Mutating a nanobody against a dihydrofolate reductase

One lysine stood out at this site, projecting from a target loop into a ring of nanobody side chains. The target was dihydrofolate reductase from the Patescibacteria group, an enzyme of folate metabolism. All structures and outcomes here were computed rather than measured, so every statement about binding is a prediction from a modelled interface.

Target sequence: MLSLIAAISENNCIGKDNALLWDIPEDMKHFKNVTFGHIVLMGRNTWESIPEKFRPLPNRKNIVITRDMNYEVPEGVEIYSSIDEALERYKNENVFIIGGSSIYKQTIEKAEQLFITEVHKVVDGDVFFPEIDKNLFKEIEREKHEGFDFVLYIRSL

Starting nanobody: QVQLVESGGGVVQAGGSLRLSCAASGSTSRIVILAWYRQAPGNVRRLVAAIAKNSDFTNYEDSVRGRFTISRDNAENTVSLQMNSLKPEDTAIYYCNVDIRIGSGRKTTESWGQGTQVTVSS

Modelled complex:
């Protein structure tokens, strides 16, 4: 199963170079709970935005997409130069795309689920989440909080 | 500036337990990560465990996973390391460490304690 997980602002922003939106404490807990025990796949910039003391993300298989096959990663982290190659290798697993913008854009049409935190702010950022096609994805759950909602979109048949 | 004071080190038999504590004082509101490191004789200083200030995110060195537990008390500005099932190879100087956000961005600096000795006898 392929899922995307992201926090997005009212203006569809996911960050400014360094993924600013995920420092909301409740969203950090939500991210951990949703991805725990599964595979997380990310671009190099997203990997580098995780504090070194917390990477690799514990209790999850970490996959980094980069064209630099000499990029150094800790033991147990896997590097792929192709998203499709990584997704084929793990096609029978639960895989969560955790960023960035390019990886989201390349994978959203293949995804079965979107775990979206809708942040109730307009932010001045330069990194955006791809448009969610509402004919392809239907909202099935919404949990309301002060300043944000946790939303689950499912691919419709 | 942040000052760190460790306590709880000592000598313990293999299989025993110790609890390390570290009290942070000074400009503590900008702390974002709290951690324990250790340095065995003749080796480099290595991360043992880390905990985020504002979430339950933790990380552990593989050799201590399941035996050691890091915890924090934000009201007291303390970080603790519960060390169970201690082995002779856990013998080291243990250092308290914090990451402190500087400015408005993601840049951080570190502050270190003086260290506390843990000796595990066989």
């Amino acid at each position: 199963m392929l899922s995307l997980i992201a926090a997005i602002s009212e203006n569809n922003c996911i960050g400014k170079d360094n993924a600013l939106l995920w420092d909301i404490p409740e969203d950090m807990k939500h991210f951990k709970n949703v991805t725990f025990g599964h595979i997380v796949l990310m671009g190099r910039n997203t990997w580098e935005s995780i504090p070194e003391k917390f990477r690799p993300l514990p209790n999850r298989k970490n996959i980094v997409i980069t064209r630099d096959m000499n990029y150094e990663v800790p033991e147990g982290v896997e590097i792929y130069s192709s998203i499709d190659e990584a997704l084929e290798r793990y096609k029978n697993e639960n895989v969560f795309i955790i960023g960035g913008s390019s990886i989201y854009k390349q994978t959203i049409e293949k995804a079965e689920q979107l775990f979206i935190t809708e942040v109730h702010k307009v932010v001045d950022g330069d990194v955006f989440f791809p448009e969610i096609d509402k004919n392809l994805f239907k909202e099935i759950e919404r949990e309301k909080h002060e300043g944000f909602d946790f939303v689950l979109y499912i691919r419709s048949l | 500036q942040v000052q760190l004071v460790e306590s709880g080190g000592g000598v313990v038999q293999a299989g025993g337990s110790l609890r390390l504590s570290c009290a942070a004082s000074g400009s503590t509101s900008r702390i974002v990560i709290l951690a324990w490191y250790r340095q065995a004789p003749g080796n480099v200083r290595r991360l043992v465990a880390a905990i985020a200030k504002n979430s339950d995110f933790t990380n552990y060195e593989d050799s201590v996973r399941g035996r050691f537990t890091i915890s924090r008390d934000n009201a007291e500005n303390t970080v603790s390391l519960q060390m169970n099932s201690l082995k002779p190879e856990d013998t080291a100087i243990y250092y308290c460490n914090v990451d402190i956000r500087i400015g408005s961005g993601r840049k951080t600096t570190e502050s270190w304690g003086q260290g506390t000795q843990v000796t595990v006898s066989s």

Numbering runs sequentially along each chain and follows no antibody scheme. The lysine was target K53. Binder D99 and E110 formed salt bridges with it, N97 hydrogen bonded to it, and I33, A35, Y37, L47 and A50 packed against it. Its neighbour F54 lay mainly against the binder's CDR2, which also reached M28 and K32 on a target helix. The starting design served as the initial running best.

The first candidate, D99Y, replaced a CDR3 aspartate that formed a salt bridge with target K53. This was expected to hurt, and no reliable binding pose emerged. Tyrosine has no negative charge to offer the lysine and needs far more room, and either difference could have mattered.

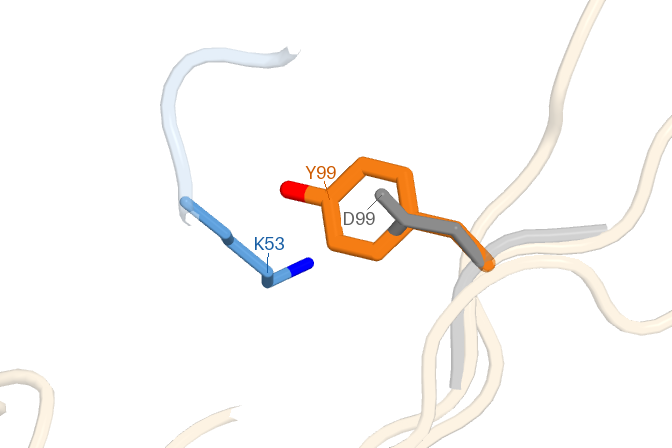
D99Y near target K53, overlaid on the earlier design's pose, with the old side chain in gray, the new one in orange and target residues in blue. In every panel, a dashed line is a polar contact in that particular model; the discussion ignores those that don't recur across predictions.

Next came I33L in CDR1, where the isoleucine packed against target P51, K53 and F54. The result was a predicted loss, and the nanobody could not be placed with confidence. Leucine is equally large and hydrophobic but branches one carbon farther from the backbone, which suggested that shape mattered here.

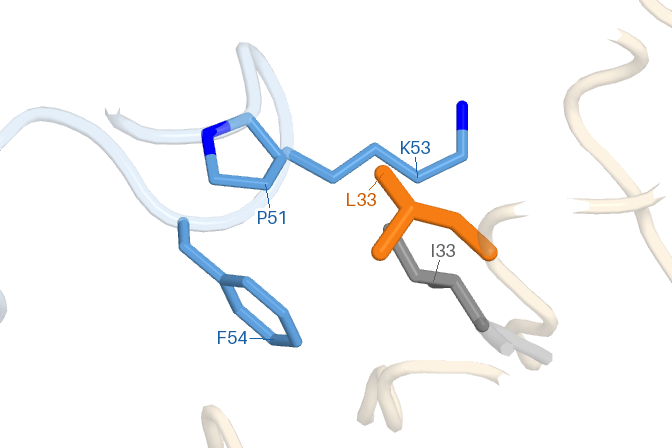
I33L with target P51, K53 and F54.

D99L put a leucine in place of the aspartate paired with target K53. The mutation was predicted to destabilize the complex, and the pose was again uncertain. Leucine is much closer to aspartate in size than tyrosine is, so the missing carboxylate was the simplest explanation for both results.

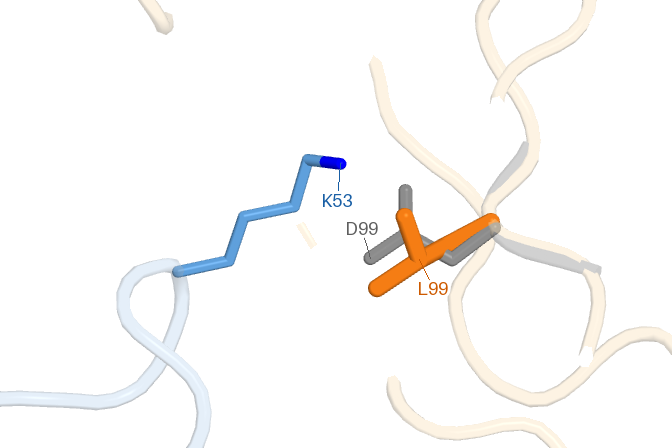
D99L beside target K53, overlaid on the earlier design's pose.

The fourth candidate combined I33S, N59K and D99Q. Binder I33 had packed on target P51, K53 and F54, and D99 had paired with K53. Binder N59, in CDR2, had hydrogen bonded to the K53 backbone and rested on F54. The modelled interface deteriorated, leaving no trustworthy pose. The set removed hydrophobic bulk and a negative charge while adding a positive charge near the lysine, but the blame could not be divided among the three.

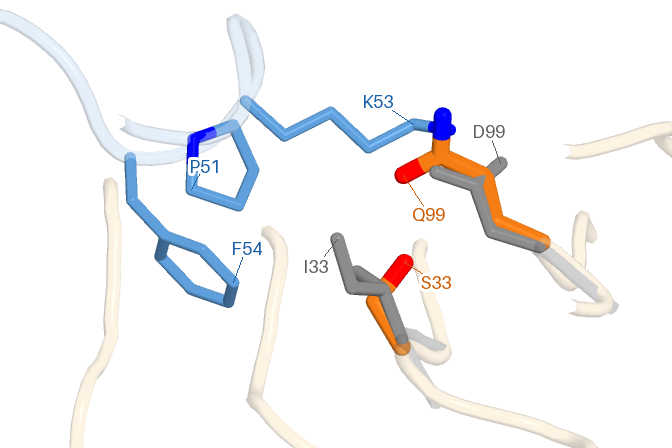
I33S and D99Q with target P51, K53 and F54, overlaid on the earlier design's pose.

T58H changed a CDR2 threonine that only grazed target F54 and P58. Predicted binding stayed about the same, and the starting design remained the running best. The histidine just brushed F54, consistent with a peripheral position that had room for a ring but little for it to grip.

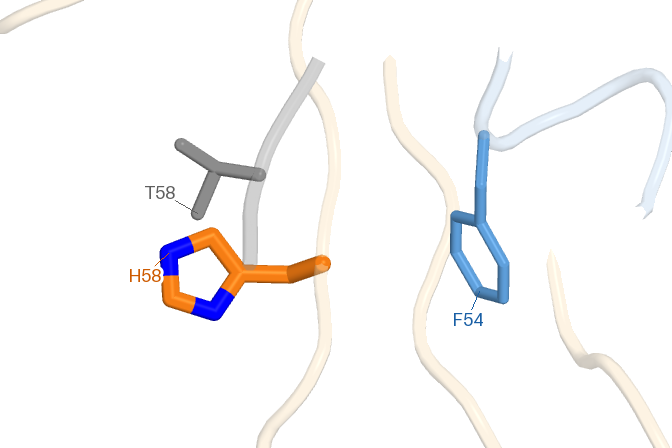
T58H near target F54.

N59W placed a tryptophan where the binder's asparagine hydrogen bonded to the target K53 backbone and packed on F54. It was expected to hurt, and the complex had no convincing arrangement. The large indole probably could not reproduce the small amide's hydrogen bond, and it may also have crowded the target loop.

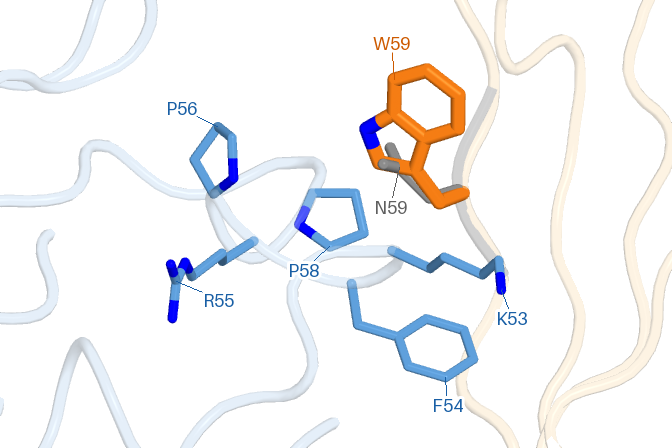
N59W with target K53, F54, R55, P56 and P58, overlaid on the earlier design's pose.

N97D turned the CDR3 asparagine that hydrogen bonded to target K53 into its acidic counterpart. The outcome was a predicted loss, with no dependable pose. An acid beside a lysine might seem attractive, but binder D99 and E110 already supplied two. A third may have repelled them or been costly to bury.

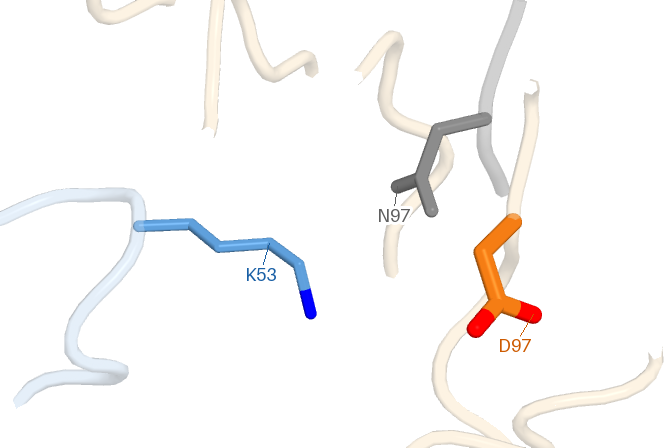
N97D beside target K53.

A52F enlarged a CDR2 alanine whose only packing partner was target F54. The modelled interface improved, and this candidate became the running best. The phenylalanine kept F54 and also reached target M28 and P51. Its ring probably filled hydrophobic space between the helix and the loop that a methyl group had left open.

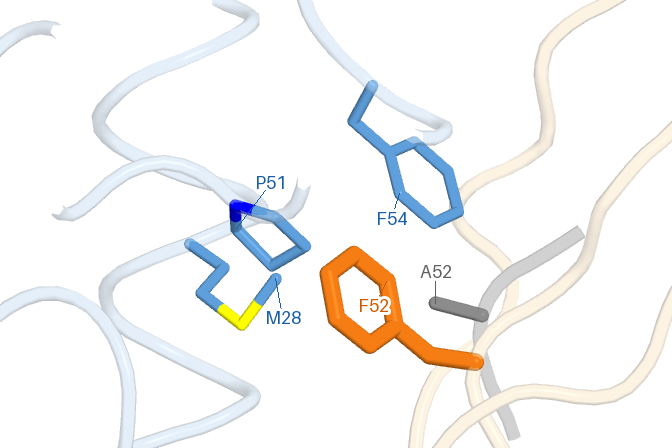
A52F among target M28, P51 and F54.

With F52 carried forward, the next candidate added N59Q, R106Q and E110D. Binder N59 held the target K53 backbone and packed on F54 and P58. In CDR3, R106 packed on target A19 and hydrogen bonded to the S49 backbone, while E110 paired with K53. Together the mutations were predicted to destabilize the complex. Q59 still packed on K53 and F54 but made no hydrogen bond, Q106 only skimmed A19 and W22, and D110 had no consistent partner. A new salt bridge from binder R101 to target D23 apparently did not compensate. Each polar contact may have needed a side chain of the right reach, although none of the mutations was tested alone.

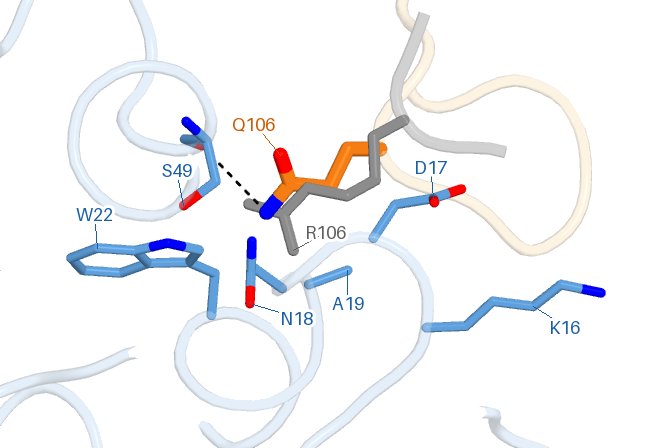
R106Q with target K16, D17, N18, A19, W22 and S49.

N54R lengthened a CDR2 residue that made only glancing contact with target P25. The prediction was essentially unchanged, and the mutation was not kept. The arginine came near target D23 and P25 without forming a salt bridge, so its charge seemed to find little use.

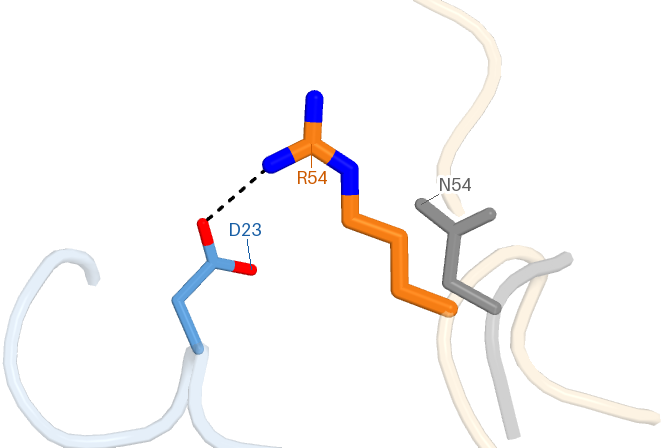
N54R near target D23.

I33L was then tried in the F52 background, where the isoleucine still packed on target P51, K53 and F54. It was expected to hurt. This time a pose was obtained, in which the leucine kept P51 and F54 but lost K53. Contacts appeared elsewhere, from binder F52, S55 and R106 to target W22, M28 and D17 respectively. Losses in both backgrounds suggested that isoleucine's branching fitted the space beside the lysine better.

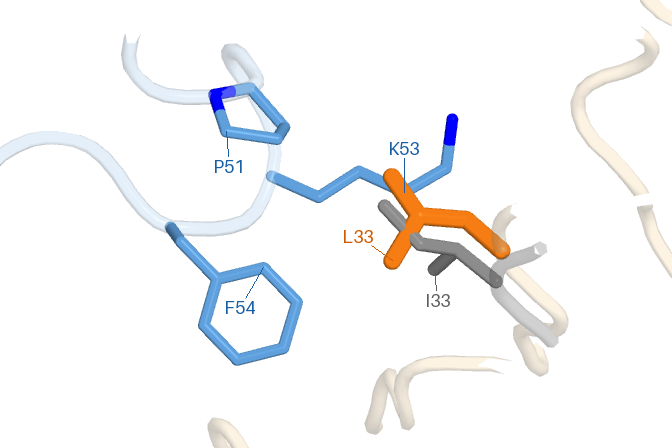
I33L in the F52 background, with target P51, K53 and F54.

T58D put an acid in place of the binder threonine lying lightly against target F54 and P58. This gave a predicted gain and a new running best. The aspartate itself made only the same faint contacts, but binder N54 now packed on target P25, and binder D56 gained a backbone hydrogen bond with target K32. Its own contacts did not explain the gain, though it may have settled CDR2 in a way that histidine had not.

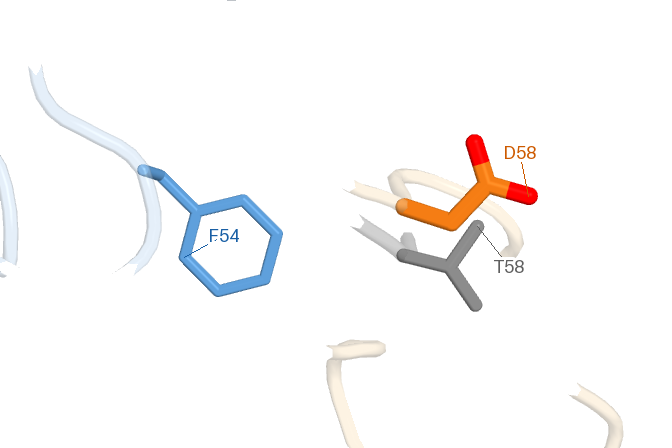
T58D near target F54.

Onto the design carrying F52 and D58 went F52Y, N54R and S104K. Binder F52 had packed on target W22, M28, P51 and F54, N54 had packed on P25, and S104 in CDR3 had no regular partner. The combination was predicted to stabilize the complex and became the running best. Y52 retained M28 and F54, R54 formed a salt bridge with D23 while packing on P25, and K104 just touched L20. Binder F57 also gained packing on target M28, as did R101 and R106 on L20. The salt bridge was a plausible contributor, but N54R alone had been neutral in an earlier background, so no single mutation could be credited.

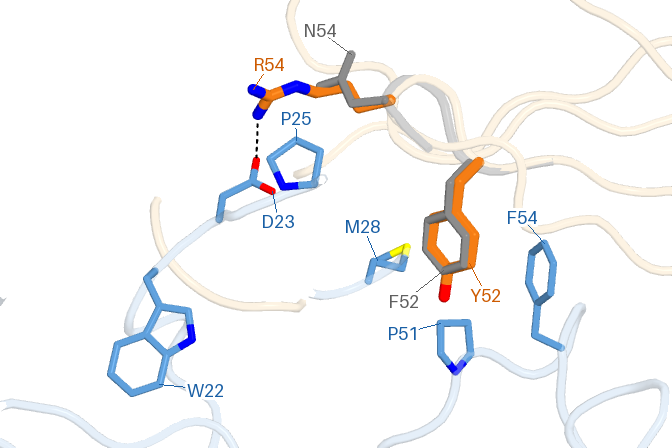
F52Y and N54R with target W22, D23, P25, M28, P51 and F54.

N59A trimmed the binder asparagine that hydrogen bonded to the target K53 backbone and packed on F54 and P58. The modelled interface deteriorated. Alanine kept both packing partners but lost the hydrogen bond. With tryptophan also unfavorable, the likeliest reading was that this position needed a compact amide able to reach that backbone.

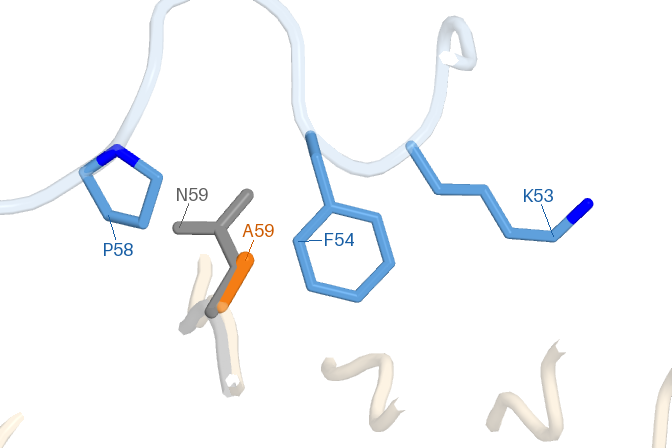
N59A with target K53, F54 and P58.

Another candidate combined A35G, N97E and K107F. Binder A35 in CDR1 had packed against target K53, N97 had hydrogen bonded to it, and K107 in CDR3 had only brushed target N18. The predicted loss was large, and no credible pose remained. Glycine removed a methyl group from the lysine's surroundings, and glutamate added a third acid there, echoing N97D. Either could have contributed, and a role for K107F could not be excluded.

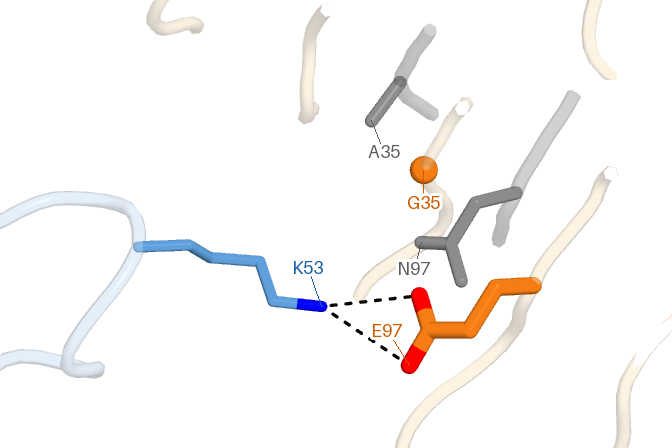
N97E and A35G around target K53.

The best design overall carried A52Y, N54R, T58D and S104K. Its modelled interface was confident, and it was predicted to bind far better than the starting nanobody.

Final nanobody: QVQLVESGGGVVQAGGSLRLSCAASGSTSRIVILAWYRQAPGNVRRLVAAIYKRSDFDNYEDSVRGRFTISRDNAENTVSLQMNSLKPEDTAIYYCNVDIRIGKGRKTTESWGQGTQVTVSS

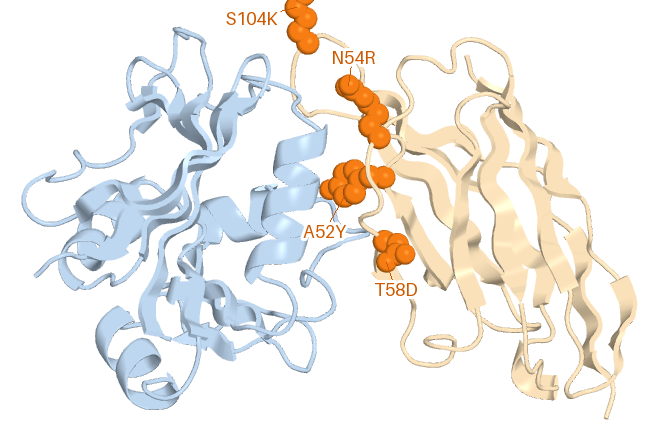
The whole final complex, with the target in pale blue, the binder in pale orange and the side chains that differ from the start as orange spheres.

Above all, the predictions favored an intact pocket for target K53: acids at binder 99 and 110, neutral asparagines at 97 and 59, isoleucine at 33, and packing from A35, Y37, L47 and A50. Around target M28 and F54 they favored aromatic side chains, with a ring at binder 52 joining F57, which in the final model also reached target K32, L57, P58 and R60. At the rim they favored aspartate at binder 58 and, as part of a combination, arginine at 54 facing target D23. There, binder D56 also paired with target K32, while R101 and R106 lay against L20. They disfavored removing the charge at binder 99, adding an acid at 97, resizing the asparagine at 59, and even exchanging isoleucine for leucine at 33.